Interviewer: The nanobody covers a stretch of beta sheet, with neighbouring helices and loops, on a DUF600 family protein from Acinetobacter.

The target sequence is: MEDQLNLLNDLAIEIFTLLDGKEHPYRYEYKFNPDEGWAQFGLYFTKNSEMTSVSLNEISFEHLIPLCEKLHQVMNAHTGGDWRKFILDINEKKEVKTNFIYEIQSCMDEFND

The starting nanobody is: QVQLVESGGGVVQPGRSLRLSCAASGSIGRIYSMGWYRQAPGKQRELVASIRVISGEINYADSVKGRFTISRDNSKNTMYLQMNSLKPEDTAVYYCYARVIVGRNPGNVFLRRYWGQGTQVTVSS

Co-folded model of the target and the binder:
Amino acid sequence: MEDQLNLLNDLAIEIFTLLDGKEHPYRYEYKFNPDEGWAQFGLYFTKNSEMTSVSLNEISFEHLIPLCEKLHQVMNAHTGGDWRKFILDINEKKEVKTNFIYEIQSCMDEFND
Amino acid sequence: QVQLVESGGGVVQPGRSLRLSCAASGSIGRIYSMGWYRQAPGKQRELVASIRVISGEINYADSVKGRFTISRDNSKNTMYLQMNSLKPEDTAVYYCYARVIVGRNPGNVFLRRYWGQGTQVTVSS
Repeated sequence: MEDQLNLLNDLAIEIFTLLDGKEHPYRYEYKFNPDEGWAQFGLYFTKNSEMTSVSLNEISFEHLIPLCEKLHQVMNAHTGGDWRKFILDINEKKEVKTNFIYEIQSCMDEFND
Repeated sequence: QVQLVESGGGVVQPGRSLRLSCAASGSIGRIYSMGWYRQAPGKQRELVASIRVISGEINYADSVKGRFTISRDNSKNTMYLQMNSLKPEDTAVYYCYARVIVGRNPGNVFLRRYWGQGTQVTVSS
């Protein structure tokens, strides 16, 4: 439990740092399929009232992946739960909301050719 | 579009050494991690060693700690596994793998795992 909260706090702090100066809300999405060997992730902020995705060419955020992997490991060890998608939202009041989705995920991009 | 080619496998006596190589080629994006899995007959594929390129973190299976060393060259397109003090239980097909960041379109970043074809390592007298 404490490790989970520490990891979530680390994720939130890193996202605040990466998106400093961008309009809220912020969103980070991470989903994966261990059997098919892929993960898909995205970082978002608000621009002109629209959710706007971050390009890795502008801001590197791949270092968030190990935190997500560790979060999954810790939660699985504590609860036995095996989530496949994680959403972290941060609103304009800097309140953090998480959503864990347990359904097996599909990749909607070129990976599913 | 990433290809991984292993080499360096063979038949050796217990206590001897082998050095495996894994060369990555093709449309290589940003490598997130690389490593080695092995699969013995009748067993599931198991992690042997890995290196997370973005942080430099290295992990080994307990059964190989102190005996095996994973490394990358300066080009970062080739990875090595130095296997010392080999034991019969190390006999397996060794697979190189890489996890690569692809599809760098905004909002749609993928981490995809690629496998090599495998190289046989046999440790027997």

How do they meet?

Designer: The binder's CDR3 loop pairs backbone to backbone with the target strand from G37 to F41, while binder R30 and R99 form salt bridges with the target's helical E62 and E69. Numbering is sequential along each chain, not an antibody scheme. All structures and binding effects here are computed, and would need experiments to confirm them.

Interviewer: What comes of V to I at position 102 and F to L at position 110, in CDR3?

Designer: This candidate is predicted to bind better and becomes the template for further mutations. L110 keeps the phenylalanine's contacts with target Q40 and C107 and adds W38 and F111, while position 102 only grazes the target either way. Leucine may fit better beside those rings, though neither mutation is tested alone.

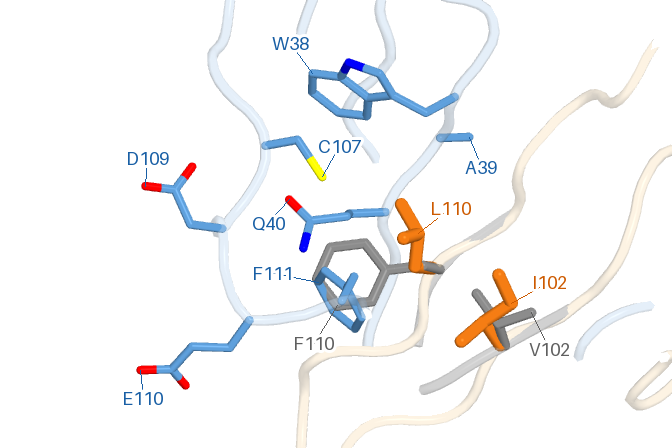
F to L at position 110 and V to I at position 102, old side chains gray and new orange, with target W38, Q40, C107 and F111 in blue. These views use one predicted model apiece and draw its polar contacts as dashes; a bond that most other predictions lack is treated as absent in the text.

Interviewer: And R to I at position 52, in CDR2, with I to L at position 101, in CDR3?

Designer: Predicted binding is about the same, so the template stays. Position 52 lets go of target P66, while L101 adds target F41 to its E62 contact. The two effects may cancel.

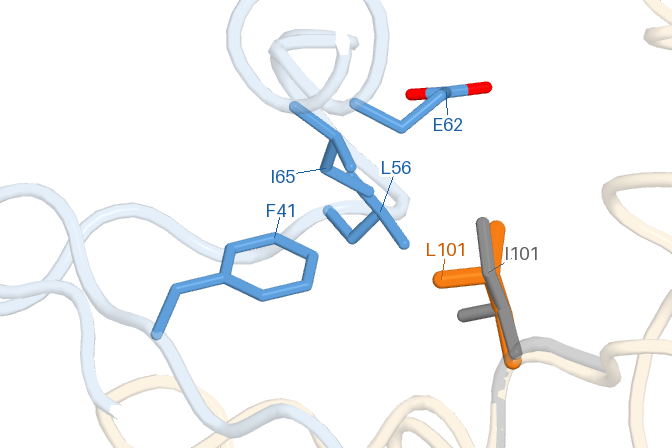
I to L at position 101, with target F41, L56 and E62.

Interviewer: What about Y to I at position 32, in CDR1, and N to L at position 108, in CDR3?

Designer: The candidate is predicted to bind far worse. In the template, Y32 rests against target I65 and P66, and N108 hydrogen-bonds to target Q40. The candidate cannot be placed reliably, so its contacts are unknown.

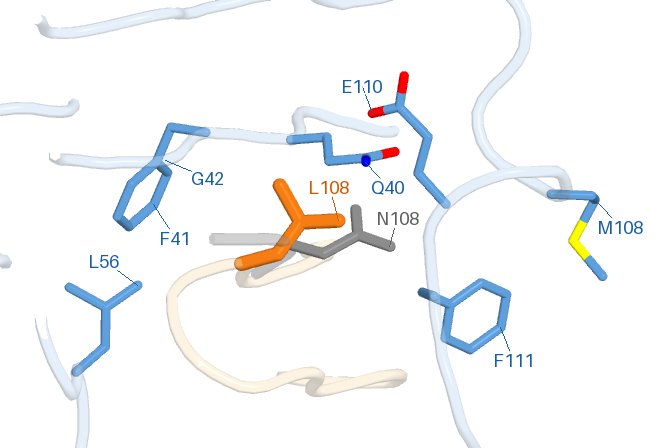
N to L at position 108, with target Q40, F41 and M108.

Interviewer: Suppose N to L at position 108 comes with R to A at position 30, I to M at position 102 and G to K at position 107?

Designer: That is predicted to bind worse. CDR1 loses its salt bridge to target E62, and CDR3 trades hydrogen bonds to target Q40, Y44 and S53 for packing and a backbone bond to L56, apparently a poor exchange.

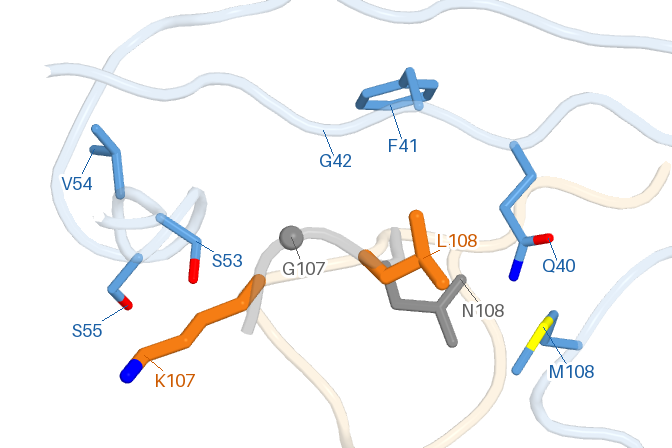
G to K at position 107 and N to L at position 108, with target Q40, S53 and M108.

Interviewer: And R to Y at position 30 with N to L at position 108?

Designer: This pair is also predicted to bind worse. Y30 hydrogen-bonds to target E62 but lacks arginine's charge, and L108 lies against target Q40 and M108 without asparagine's hydrogen bond. Either loss could matter.

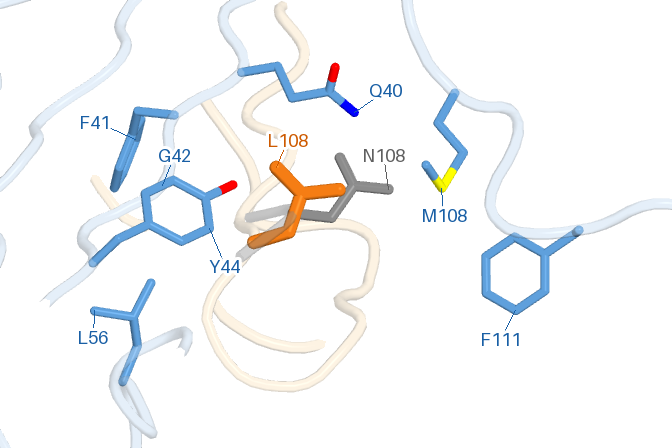
N to L at position 108, with target Q40, Y44 and M108.

Interviewer: How about S to M at position 27, R to T at position 52, R to N at position 99 and N to S at position 105?

Designer: Predicted binding is far worse. At the base of CDR3, the short, neutral N99 loses the salt bridge to target E69, and T52 only brushes target P66. Those seem likelier causes than the peripheral positions 27 and 105.

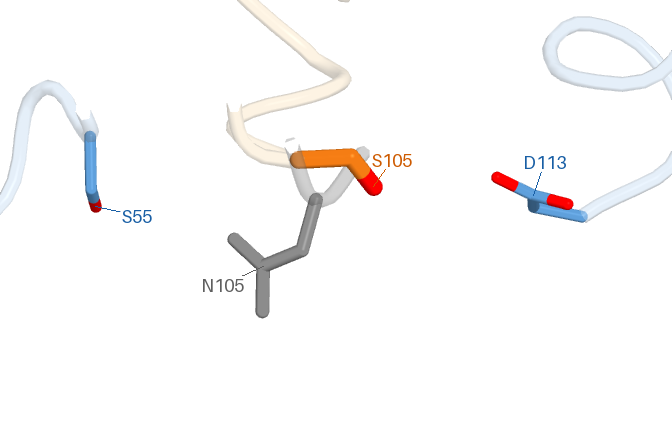
N to S at position 105, with target S55 and D113.

Interviewer: What of R to Y at position 30 with V to G at position 109, in CDR3?

Designer: It is predicted to bind about as well as the template, which stays. G109 keeps the backbone bond to target F41 but loses valine's packing, and Y30 leaves target E62 for E58 and I59. The binder shifts and its R52 takes over the E62 salt bridge, perhaps compensating.

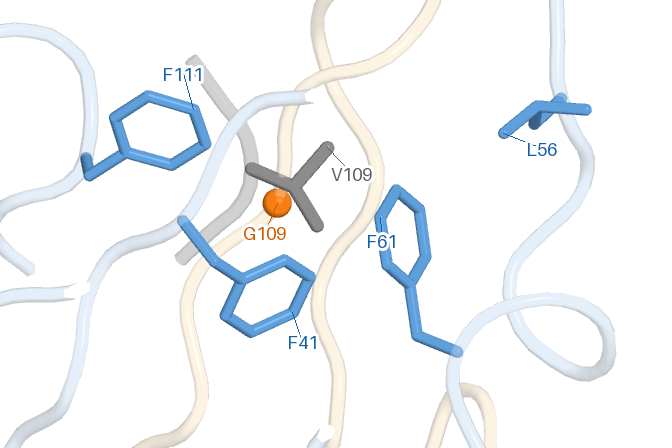
V to G at position 109, with target F41, L56 and F61.

Interviewer: And R to K at position 52, I to V at position 101, G to N at position 107 and V to R at position 109?

Designer: Together they are predicted to bind far worse. Positions 52 and 101 loosen their hold on target P66 and E62. R109 hydrogen-bonds to target N57 but brings a charge beside hydrophobic F41, L56 and F61, which may be costly. With several contacts gained, the size of the drop is hard to explain.

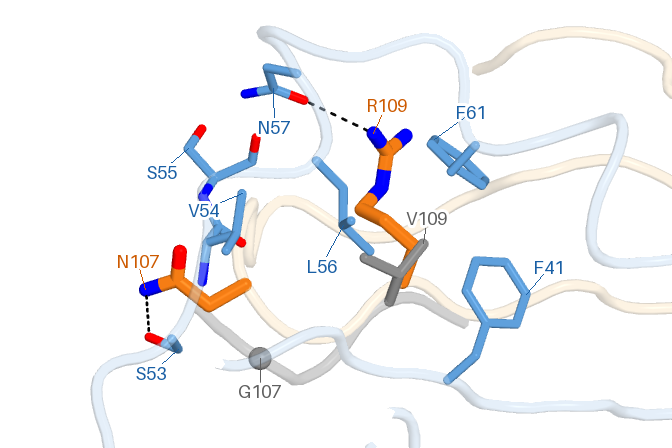
V to R at position 109 and G to N at position 107, with target F41, S53, L56 and N57.

Interviewer: What does R to I at position 52 do alongside V to P at position 109?

Designer: This candidate is predicted to bind better, and both mutations enter the template. I52 gives up target P66. P109 keeps valine's contacts with target F41 and L56 and adds F61, while binder P106 gains a backbone bond to L56. Proline's ring may suit this hydrophobic patch and steady the loop.

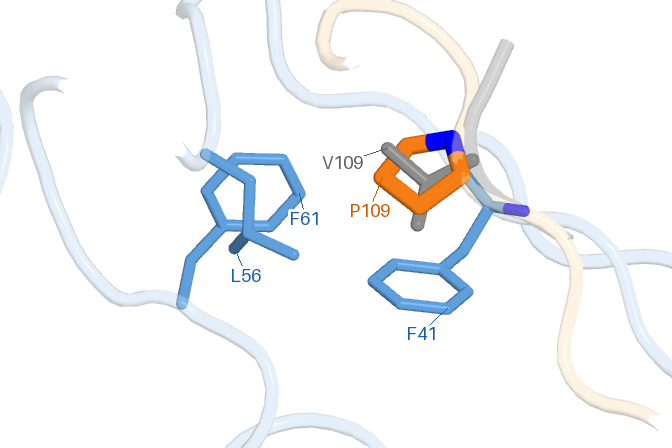
V to P at position 109, with target F41, L56 and F61.

Interviewer: Then G to P at position 103 and L to E at position 111, both in CDR3?

Designer: The pair is predicted to bind far worse. Position 103 has no stable contact either way. E111 keeps the backbone bond to target A39 but loses I65, and the binder shifts. A carboxylate probably sits badly against those nonpolar residues.

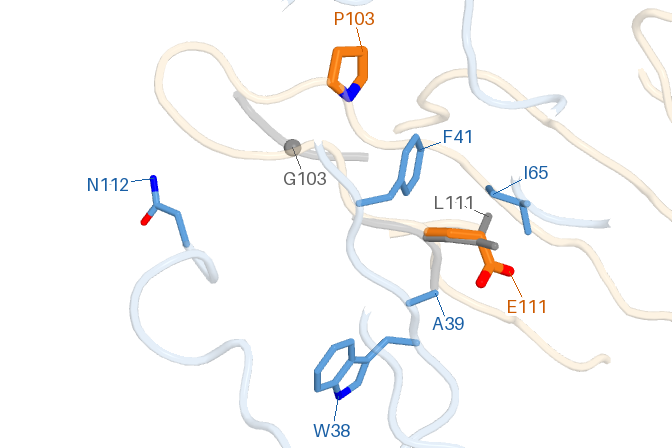
L to E at position 111 and G to P at position 103, with target A39, I65 and N112.

Interviewer: And G to P at position 103 with I to A at position 58, in CDR2?

Designer: Predicted binding is essentially unchanged, and the template stays. Neither position engages the target. P103 seems tolerated, which points to E111 as the previous candidate's problem.

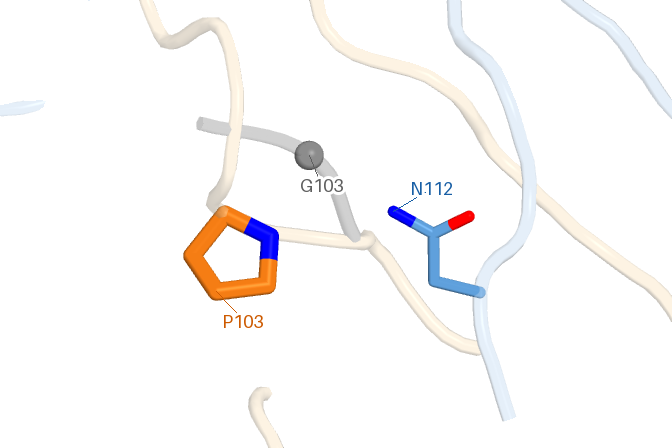
G to P at position 103, with target N112.

Interviewer: How does R to Y at position 30 fare with N to E at position 108?

Designer: It is predicted to bind worse. E108 gains a hydrogen bond to target Y44, but Y30 gives up the salt bridge to target E62 and the contact with L56. Making the binder more negative may also hurt against this acidic target.

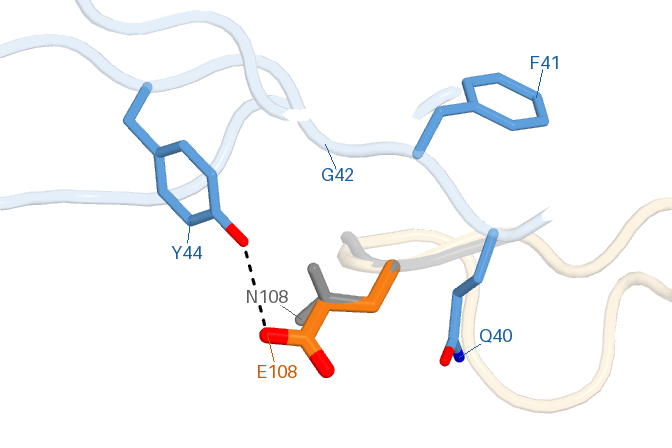
N to E at position 108, with target Q40 and Y44.

Interviewer: What about I to E at position 54, in CDR2, and P to V at position 109?

Designer: That candidate is predicted to bind worse. I54 lies against target E62 and H63, so glutamate there probably repels E62. V109 touches the same residues as proline, but binder P106 loses its bond to target L56, so both mutations may contribute.

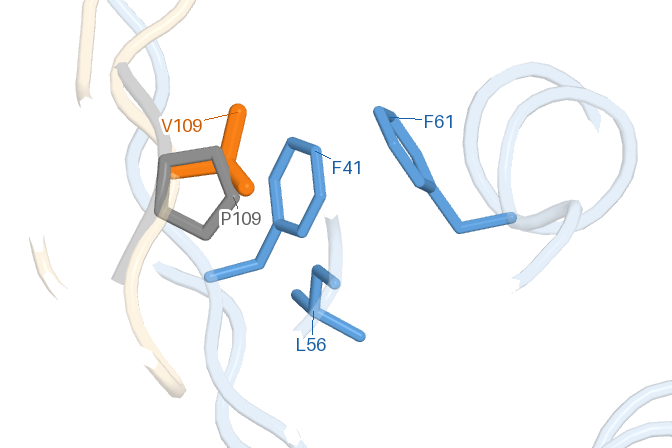
P to V at position 109, with target F41, L56 and F61.

Interviewer: And S to D at position 33, I to G at position 54, I to L at position 101 and G to P at position 103?

Designer: The combination is predicted to bind better and becomes the template. L101 reaches target F41 and L56 as well as E62, and binder R104 now meets target E110. G54 gives up its helix contacts, while D33 and P103 make no lasting ones. Fuller hydrophobic packing may help, but L101 and P103 each appear earlier without a gain, so no single mutation earns the credit.

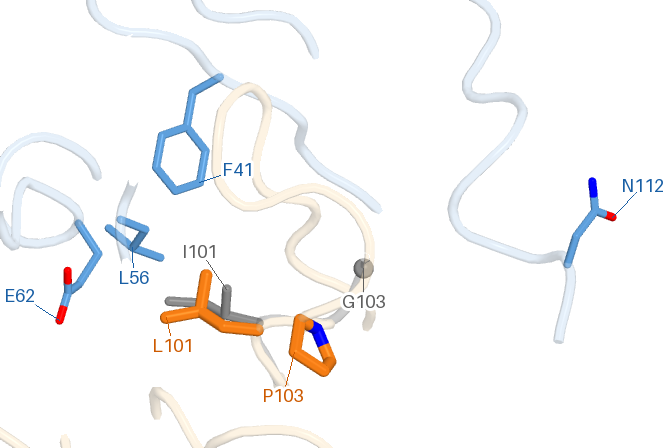
I to L at position 101 and G to P at position 103, with target F41, L56 and E62.

Interviewer: What happens with R to L at position 30, N to S at position 108, P to H at position 109 and L to F at position 110?

Designer: Predicted binding is worse. L30 loses the salt bridge to target E62, and S108 the bond to target Y44. H109 still covers the hydrophobic patch, but F110 leaves target W38, and L101 loses target L56 and E62. The bulkier rings may displace the loop.

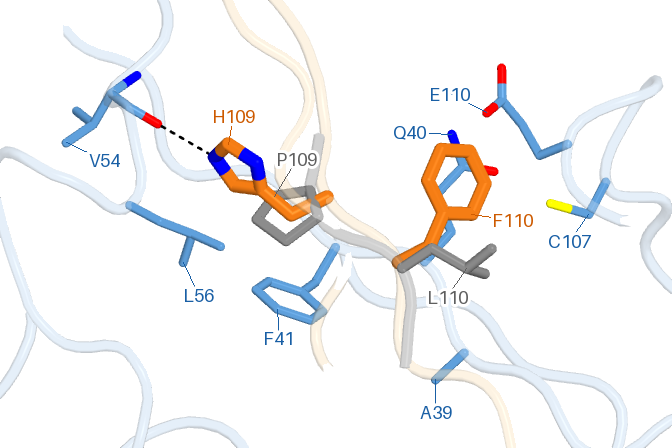
P to H at position 109 and L to F at position 110, with target Q40, F41, L56 and C107.

Interviewer: And within CDR3, P to M at position 106, G to A at position 107, L to I at position 110 and R to T at position 112?

Designer: This candidate is predicted to bind far worse. Positions 106 and 107 keep their contacts, but I110 loses target W38 and T112 loses target F111. The binder shifts, perhaps because those aromatic contacts help anchor it.

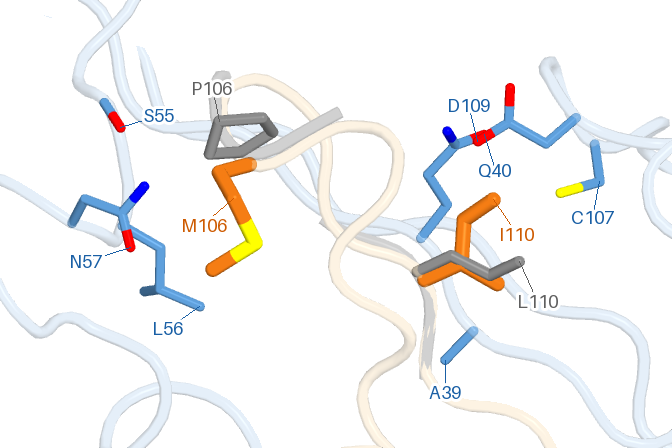
L to I at position 110 and P to M at position 106, with target Q40, L56, N57 and C107.

Interviewer: What of R to H at position 112 and R to G at position 113, also in CDR3?

Designer: They are predicted to bind far worse. In the template, R112 leans on target F111, and R113 hydrogen-bonds to the target backbone at P34 and G37. Losing both arginines may unfasten this end of the loop, but no reliable arrangement emerges to show it.

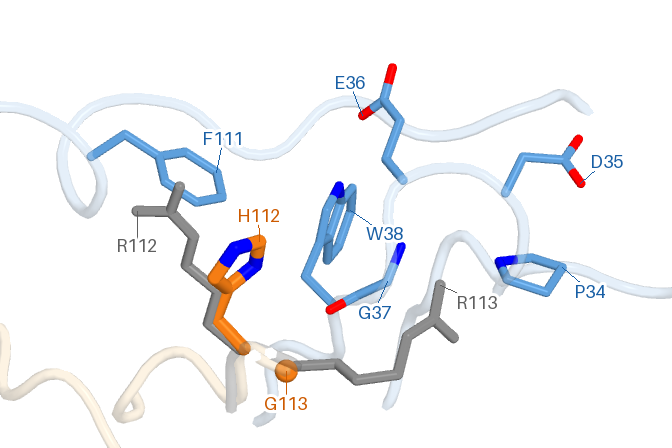
R to H at position 112 and R to G at position 113, laid onto the template's pose, with target P34, G37 and F111.

Interviewer: Which candidate is best overall?

Designer: The one carrying D33, I52, G54, L101, I102, P103, P109 and L110. It is predicted to bind far better than the start, with a confidently modelled interface.

Its sequence is: QVQLVESGGGVVQPGRSLRLSCAASGSIGRIYDMGWYRQAPGKQRELVASIIVGSGEINYADSVKGRFTISRDNSKNTMYLQMNSLKPEDTAVYYCYARVLIPRNPGNPLLRRYWGQGTQVTVSS

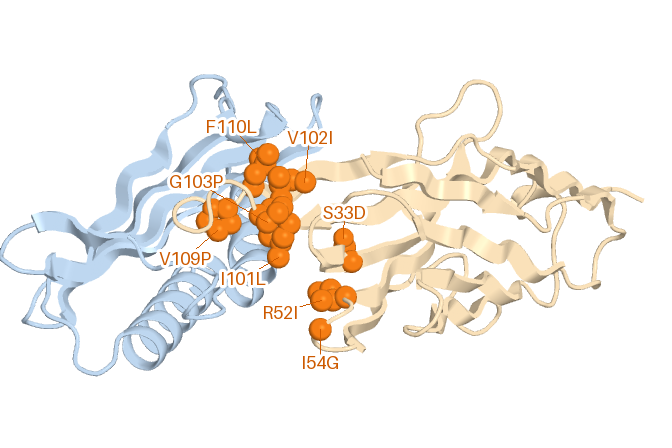
The final complex, target pale blue and binder pale orange, with side chains that differ from the start as orange spheres.

Interviewer: So what does this target want from a binder?

Designer: The predictions favor a CDR3 whose backbone pairs with target F41, A39 and G37 through binder positions 109, 111 and 113. Around that, they favor nonpolar side chains: L101 and P109 on the target's F41 and L56 patch, L110 against target W38, and leucine at 111. Binder R30 and R99 complement target E62 and E69, Y32 covers the helix, N108 supplies hydrogen bonds, and R112 and R113 hold the loop's end. Since the mutations come in groups, these preferences are inferred. The predictions argue against charge at 109 or 111, an acid at 54, leucine at 108, and removing the salt bridges without replacement.